# Tuning an antibody Fv against a Dickeya NUDIX hydrolase

The target is a NUDIX hydrolase from Dickeya: MIRCACLVHYLNNQLLVVKPRNKNVWYLPGGKIDDGENIRSALIRELQEELNIQLREEDITYLRSVIGPSHDYFDDTLLHCFTTTAASLDIQPNNEIEQARYIAYGDVEVAPLVSTFIR

The starting Fv, numbered sequentially along each chain: VH: QVQLVQSGAEVKKPGASVKVSCKASGYTFTKSLIHWVRQAPGQGLEWVGWIYPGEDAKFYAQKFRGRVTMTRDTSISTAYMELSRLRSDDTAVYYCARLTRNVRSKGGSYWGRGTLVTVSS VL: QAVLTQPPSVSGAPGQRVTISCTGSSSNSFGSSAVHWYQQLPGTAPKLLIYGNNNRPSGVPDRFSGSKSGTSASLAITGLQAEDEADYYCQSVDYILNITVFGGGTQLTVL

Computed backbone of the complex, before any changes:
């Protein structure tokens, strides 16, 4: 089981998503939880690495966990989804992330799991 | 050898609750989903939900939300499913199962033998 | 809710080939989801036959095979034997609804 932590964040009813470089599909911000890593620490680390966002553990709130596909379908992905109490985020995409956007339904092609969060 | 050992058959009246246990052995309990699947007499398989014991994450089928609770005790490698406000159409064999087929699963998915829950008025 | 449709029954003679279909609705993520197959003998728990569309677990004979194209999956059984008489279920995940879905089941009769 591959385990990930991700952020579900809305601004004006639009969902924050990221486009990795060399991919045509948009994902929730976040990434893989390392073995022995605290889930909330993993999310904070990934948000800093991907978007240069600085959050503390008290700034994030557990929402729910969902199953997503993996590339090989042998190891389904377990995604722990969180929200944030931060009113707005200062987003600066880094390195592996080409772009970050707030989207409405149909704006871009998203991974199937992301569709469940679009308002 | 992977095993899922379930608690014994139960007879309940409408309105009661039942708690079925599923003791896991032969693999790392905290690193795999446990699914609960039921089968009414003469009927097909019906998914109830899953729990991830390592992080106590869970997801229930919409039909059972508000009536089902899935828990676990990692110290004894045991998952539980509790179903409340029982009705006669809850009569079924309740299975715990590992349904994921990753290459790290020891020979694929495994099912408990099932626990018959009979709800009669 | 997401639906996986199987024929209610299929039959074949010993030594023959049979197939069992499993078709998802276009309103779910079935086209991108793996399909798994289970055999259930009377009075027993289901047993995994095929996982990830076309992989056999250890101990499953190579006369069982699976395939998937788009929203349609198929279990094939060649060299049909009397002990293959059982119920067969396909199973997948709907990642949009985030639910595990079983097909309605197919009763295989060996004539």
């Amino acid at each position: 089981m591959i385990r990930c932590a991700c952020l579900v964040h809305y601004l004006n009813n639009q969902l924050l998503v990221v486009k990795p470089r060399n991919k045509n599909v948009w994902y929730l911000p976040g990434g893989k939880i390392d073995d022995g890593e605290n889930i909330r620490s993993a999310l904070i680390r990934e948000l800093q690495e991907e978007l240069n966002i600085q959050l503390r553990e008290e700034d994030i709130t557990y929402l729910r966990s969902v199953i997503g596909p993996s590339h090989d379908y042998f190891d389904d992905t377990l995604l722990h989804c969180f929200t944030t109490t931060a009113a707005s985020l200062d987003i600066q995409p880094n390195n592996e992330i080409e772009q970050a956007r707030y989207i409405a339904y149909g704006d871009v092609e998203v991974a199937p799991l992301v569709s469940t969060f679009i308002r | 050898q992977v095993q899922l050992v379930q608690s014994g058959a139960e007879v309940k009246k409408p309105g009661a609750s039942v708690k079925v246990s599923c003791k896991a052995s032969g693999y790392t309990f905290t690193k795999s989903l446990i699914h609960w699947v039921r089968q009414a007499p003469g009927q097909g398989l019906e998914w109830v939900g899953w729990i991830y014991p390592g992080e106590d994450a869970k997801f229930y089928a919409q039909k059972f939300r508000g009536r089902v609770t899935m828990t676990r005790d990692t110290s004894i490698s045991t998952a539980y499913m509790e179903l409340s406000r029982l009705r006669s159409d809850d009569t079924a064999v309740y299975y715990c199962a590992r349904l994921t087929r990753n290459v790290r699963s020891k020979g694929g998915s495994y099912w408990g033998r099932g626990t018959l829950v009979t709800v009669s008025s | 809710q997401a639906v996986l449709t199987q024929p209610p029954s299929v039959s074949g003679a010993p030594g023959q080939r049979v197939t069992i279909s499993c078709t998802g609705s276009s309103s779910n993520s079935f086209g991108s989801s793996a399909v798994h197959w289970y055999q259930q003998l009377p009075g027993t728990a289901p047993k995994l036959l095929i996982y990830g569309n076309n992989n056999r677990p250890s101990g499953v004979p190579d006369r069982f095979s699976g395939s998937k194209s788009g929203t349609s999956a198929s279990l094939a059984i060649t060299g049909l034997q009397a002990e293959d008489e059982a119920d067969y279920y396909c199973q997948s995940v709907d990642y949009i609804l985030n639910i595990t879905v079983f097909g309605g089941g197919t009763q295989l009769t060996v004539l």

Every structure here, and every gain, loss or tie in binding, is computed rather than measured.

## Light CDR3 and the target strand

Does light N98V improve complementarity at the interface? No, predicted binding worsens. Light N98 lies against target V66 and I67 and hydrogen-bonds to the I67 backbone. Valine touches target V66 and T116, but its side chain cannot make that bond, and light Y95 also loses its hydrogen bond to target D76. A purely hydrophobic group seems a poor partner for this exposed stretch of backbone. The starting design remains the running best.

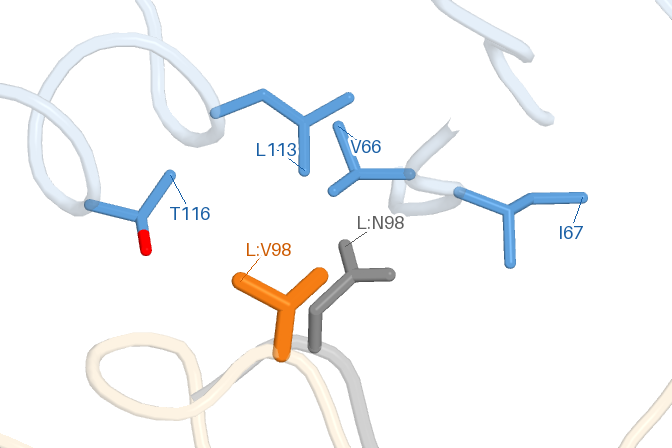
Light N98V, with the old side chain in gray, the new one in orange, and target V66, I67, L113 and T116 in blue. The close-ups each come from a single predicted structure, whose polar contacts are dashed; some don't hold up in repeat predictions, and the text doesn't count them.

## The heavy loops and light position 98

What does heavy E55D/V103R do to binding? It strengthens predicted binding, and both swaps carry forward. In CDR2, heavy D55 keeps the glutamate's salt bridge to target R3, hydrogen bond to H80 and contact with I39. In CDR3, heavy R103 just grazes target Y73, where valine had no lasting partner. The shorter acid may hold the same bonds with less flexibility to give up, but the contacts show no clear gain, and neither swap can take the credit alone.

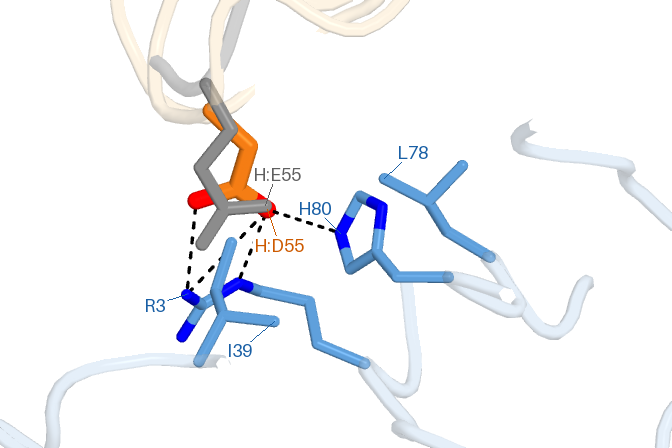
Heavy E55D beside target R3, I39, L78 and H80.

Could heavy R104H tighten the antibody's grip? No, binding is expected to stay about level. This CDR3 arginine forms a salt bridge with target D75, touches F74 and hydrogen-bonds to its backbone. Histidine gives up the polar bonds and rests against target Y73 and F74. Contact with this aromatic loop may roughly repay what is lost. The running best is unchanged.

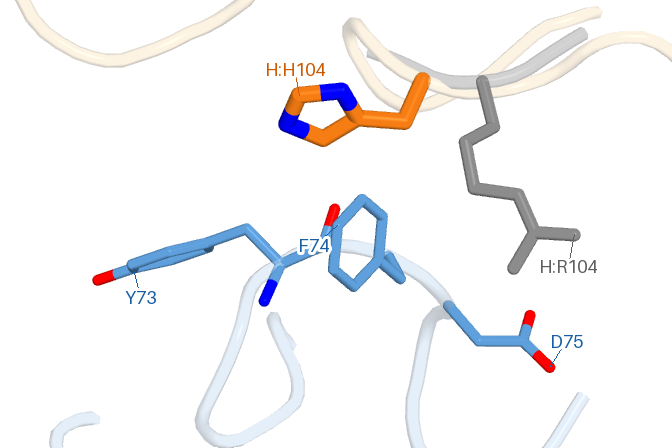
Heavy R104H beside target Y73, F74 and D75.

Does heavy S32D/R104H with light V93D/N98T make the antibody stick better? Yes, modelled binding improves, and this becomes the running best. Heavy position 32 and light position 93 have no stable target contact before or after. Heavy H104 keeps only the contact with target F74, while light T98 trades asparagine's bond to the target I67 backbone for contact with T116.

Other residues pick up interactions: heavy R101 and N102 engage target D76, and the light I96 backbone hydrogen-bonds to target T116. The swaps may together help both CDR3 loops settle, though this round cannot separate their effects.

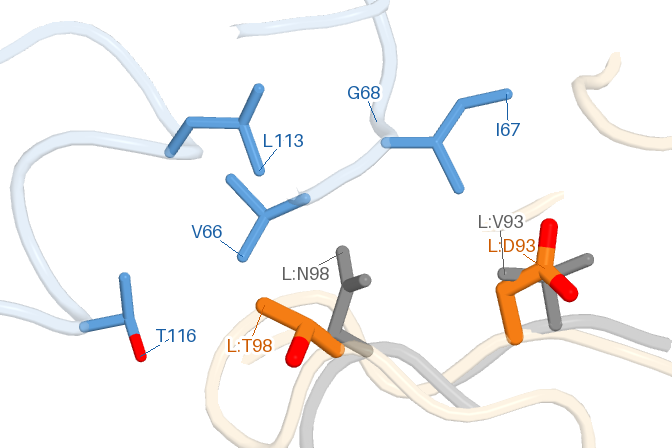
Light V93D/N98T with target V66, I67, G68, L113 and T116.

Take heavy Y52M/S105R: does binding drop? Yes, it is predicted to drop, so neither swap is kept. The ring of heavy Y52, in CDR2, spans target M1, R3 and L78, whereas methionine reaches only L78. Heavy position 105 has no steady partner either way, and the bond from light I96 to target T116 disappears. Replacing a broad ring with a narrow, flexible chain is the likelier cause.

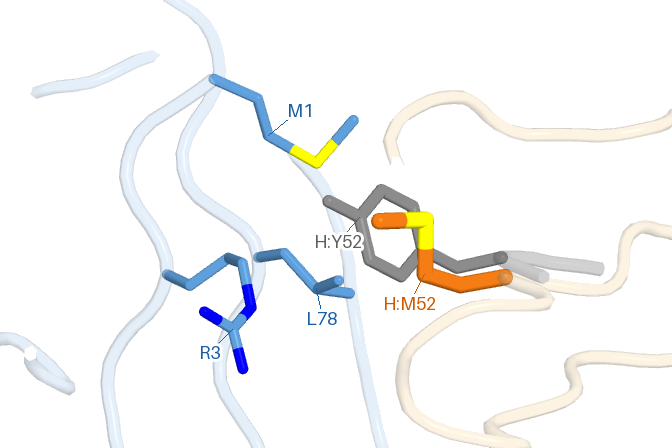
Heavy Y52M beside target M1, R3 and L78.

Does heavy K31D/D32S/H104S with light T98N give a better fit? No, computed binding is far worse, and the running best stands. In CDR1, heavy position 31 loses a faint touch on target M1, while position 32 stays out of contact. Heavy S104 only skims target F74, which histidine rested against. Light N98 hydrogen-bonds to the backbone of target S65 and I67, but light positions 96 and 98 both let go of target T116. These scattered changes do not clearly explain so large a fall.

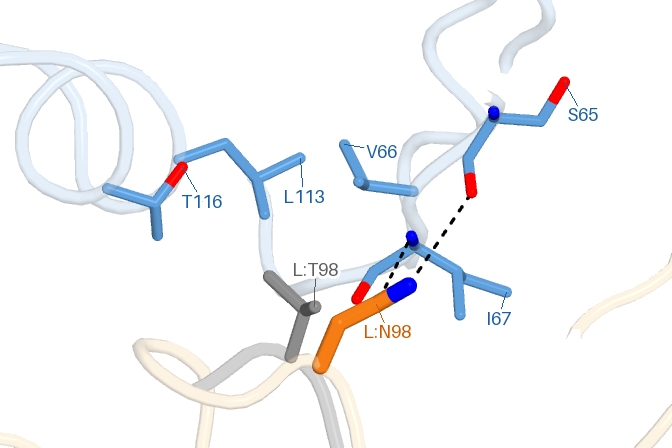
Light T98N beside target S65, V66, I67, L113 and T116.

## Heavy CDR3 and its neighbors

What does heavy G107N do to binding? Nothing notable: predicted binding holds steady. Neither residue makes lasting contact with the target, and the loop apparently has room for a side chain here. The swap is not carried forward.

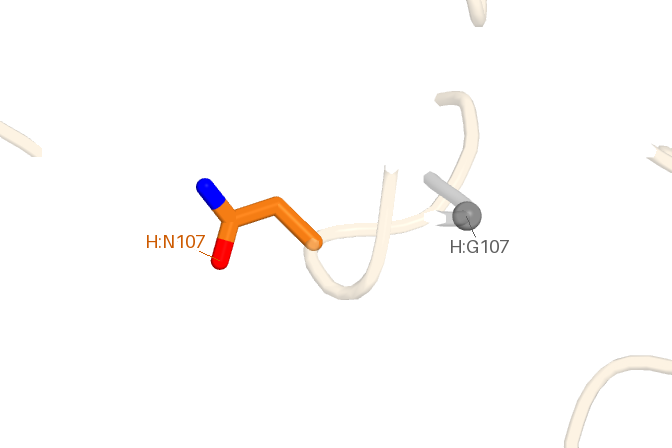
Heavy G107N, with the old binder laid onto the new pose and no target residue near enough to draw.

Could heavy L33D/Y52T/R101K with light Y95H boost binding? No, predicted binding falls sharply, and the swaps are discarded. In the running best, heavy L33 touches target I67, heavy Y52 covers target M1, R3 and L78, and light Y95 lies over target G68 and P69. Heavy R101 bonds to the target I67 backbone and forms a salt bridge with D76.

The variant cannot be placed reliably on the target, so its contacts are unknown. Putting a charge beside a hydrophobic residue while shrinking the tyrosines plausibly removes too much packing at once.

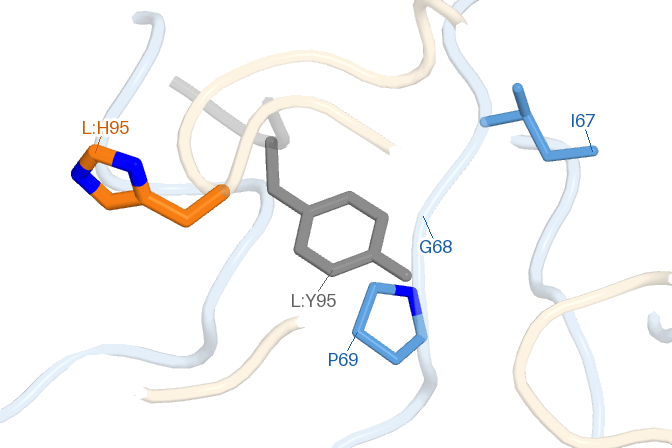
Light Y95H, with the variant laid onto the earlier design's pose, beside target I67, G68 and P69.

Does heavy N102S with light T98N help the antibody hold on? No, modelled binding stays roughly where it was, and so does the running best. Heavy N102 hydrogen-bonds to target D76 and the D75 backbone, while the shorter serine only brushes D76. Light N98 again exchanges contact with target T116 for bonds to the S65 and I67 backbone. The changes may cancel, or each may be minor. Either way, light T98N alone seems unlikely to explain the steep fall in its earlier round.

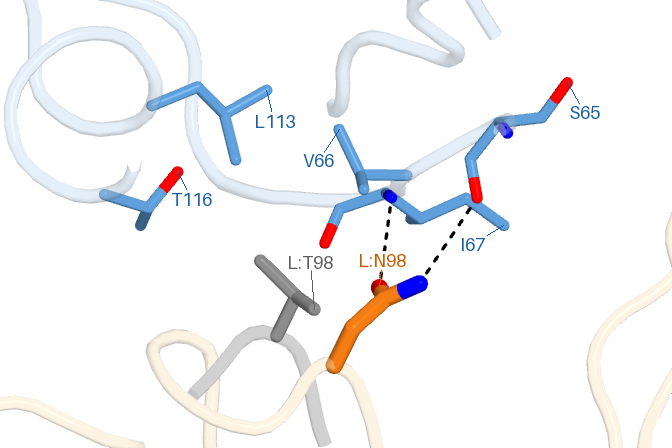
Light T98N with target S65, V66, I67, L113 and T116.

## The tip of light CDR3

Consider light I96G: does binding drop? No, it is predicted to climb, and the swap joins the running best. Isoleucine's steady contact was a backbone hydrogen bond to target T116; glycine loses it and only grazes target I67 and L113. Meanwhile, light Y95 moves from target G68 and P69 to V66 and T116.

In this model, light L97 and T98 both pair backbone to backbone with target I67. Glycine allows backbone angles that isoleucine resists, so it probably helps by letting the loop lie along the target strand.

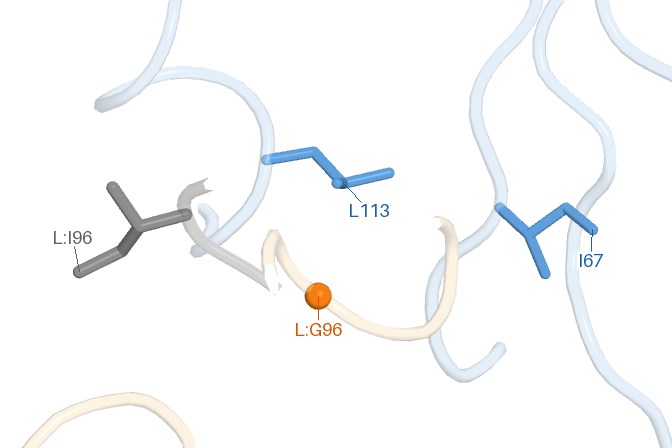
Light I96G, with the old binder laid onto the new pose, beside target I67 and L113.

Does heavy Y52M/R101V with light L97M/T98M improve complementarity? No, predicted binding is much worse, and nothing is kept. Heavy Y52 had covered target M1 and L78, and valine cannot replace the salt bridge from heavy R101 to target D76. Light L97 had nestled against target I67, G68, P69 and D76, with light T98 bonded to the I67 backbone. No trustworthy pose emerges, so the damage cannot be traced to a particular swap.

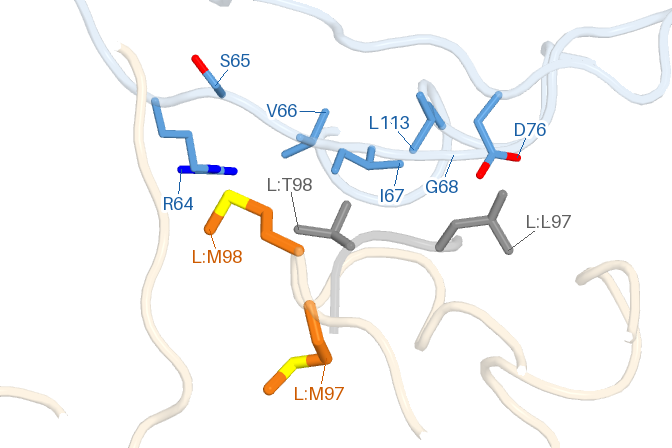
Light L97M/T98M with target R64 through G68, D76 and L113.

What does light T98I do to binding? It weakens computed binding, so threonine stays. Isoleucine keeps the contact with target V66 and adds T116, but the hydrogen bonds to I67 vanish. Light Y95 also slips back toward target G68 and P69. Both side chains branch close to the backbone, which points to threonine's hydroxyl, and perhaps its smaller size, as the useful feature. The result echoes valine in the first round.

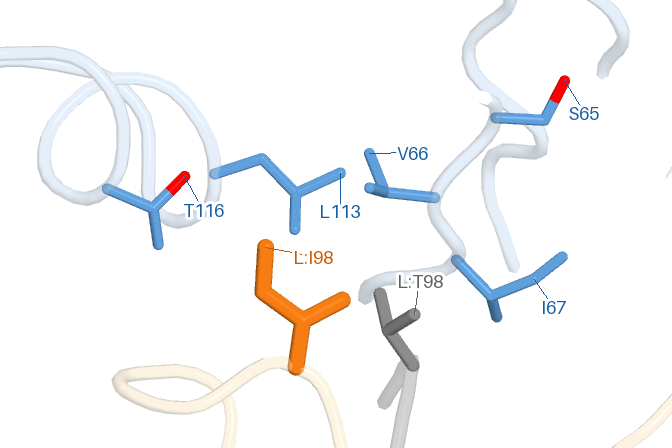
Light T98I beside target S65, V66, I67, L113 and T116.

## The aromatic contacts and heavy R101

Could heavy W50Y/R101Q/R103V with light Y95A strengthen binding? No, it is expected to reduce binding greatly, and the running best stands. Heavy W50, in CDR2, spans target S65, I67 and L78. Tyrosine hydrogen-bonds to target Y62 and the S65 backbone but leaves I67 and L78. Heavy Q101 loses the salt bridge to target D76, and light A95 retains only a trace of contact with target T116.

The whole pose shifts, bringing heavy V103 against target P69 and D76 and breaking the backbone bond between light L97 and target I67. The new contacts apparently cannot replace the lost anchors.

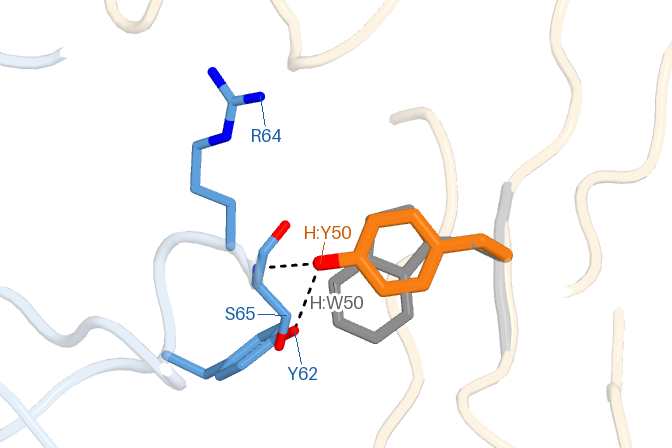
Heavy W50Y, with the old binder laid onto the new pose, beside target Y62, R64 and S65.

With heavy R101K and light Y95G, does binding drop? Yes, it drops in the prediction, and both swaps are left out. Lysine keeps the positive charge yet only brushes target M1, D75 and D76, without arginine's salt bridge. Light G95 loses tyrosine's contacts with target V66 and T116, and light L97 and T98 lose their backbone pairing with target I67. Arginine's forked head, the tyrosine ring or both may help hold that pairing in place.

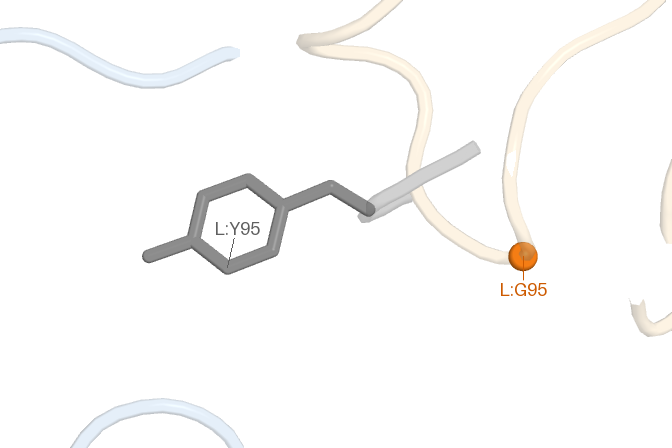
Light Y95G, with the old binder laid onto the new pose and no target residue close enough to draw.

## What this target wants

The best design carries heavy S32D/E55D/V103R/R104H and light V93D/I96G/N98T, and is predicted to bind far better than the start: VH: QVQLVQSGAEVKKPGASVKVSCKASGYTFTKDLIHWVRQAPGQGLEWVGWIYPGDDAKFYAQKFRGRVTMTRDTSISTAYMELSRLRSDDTAVYYCARLTRNRHSKGGSYWGRGTLVTVSS VL: QAVLTQPPSVSGAPGQRVTISCTGSSSNSFGSSAVHWYQQLPGTAPKLLIYGNNNRPSGVPDRFSGSKSGTSASLAITGLQAEDEADYYCQSDDYGLTITVFGGGTQLTVL

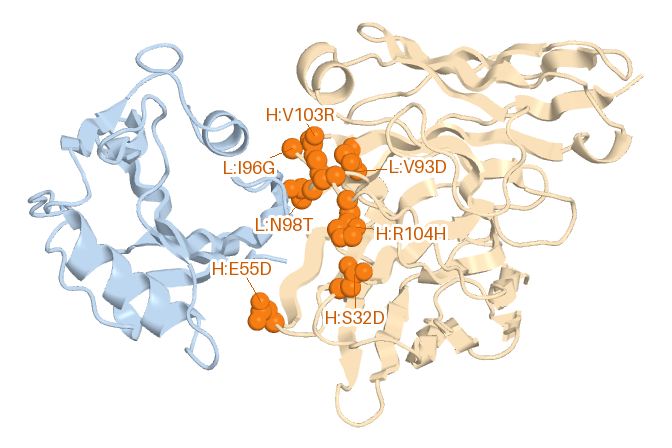
The final complex, with the target in pale blue, the binder in pale orange and side chains that differ from the start as orange spheres.

The predictions favor hydrophobic and aromatic cover over target M1, I67 and L78, supplied by heavy L33, W50 and Y52. They also favor matched charges: an acid at heavy position 55 for target R3 and H80, and arginine at heavy position 101 for target D76. Most of this evidence comes from combined swaps, so the individual roles are inferred.

In light CDR3, they favor a loop that pairs with the target I67 backbone: an aromatic at 95, flexible glycine at 96, leucine at 97 and a small polar residue such as threonine at 98. They argue against purely hydrophobic side chains at light position 98, and against combinations that shrink the interface aromatics or give up heavy R101.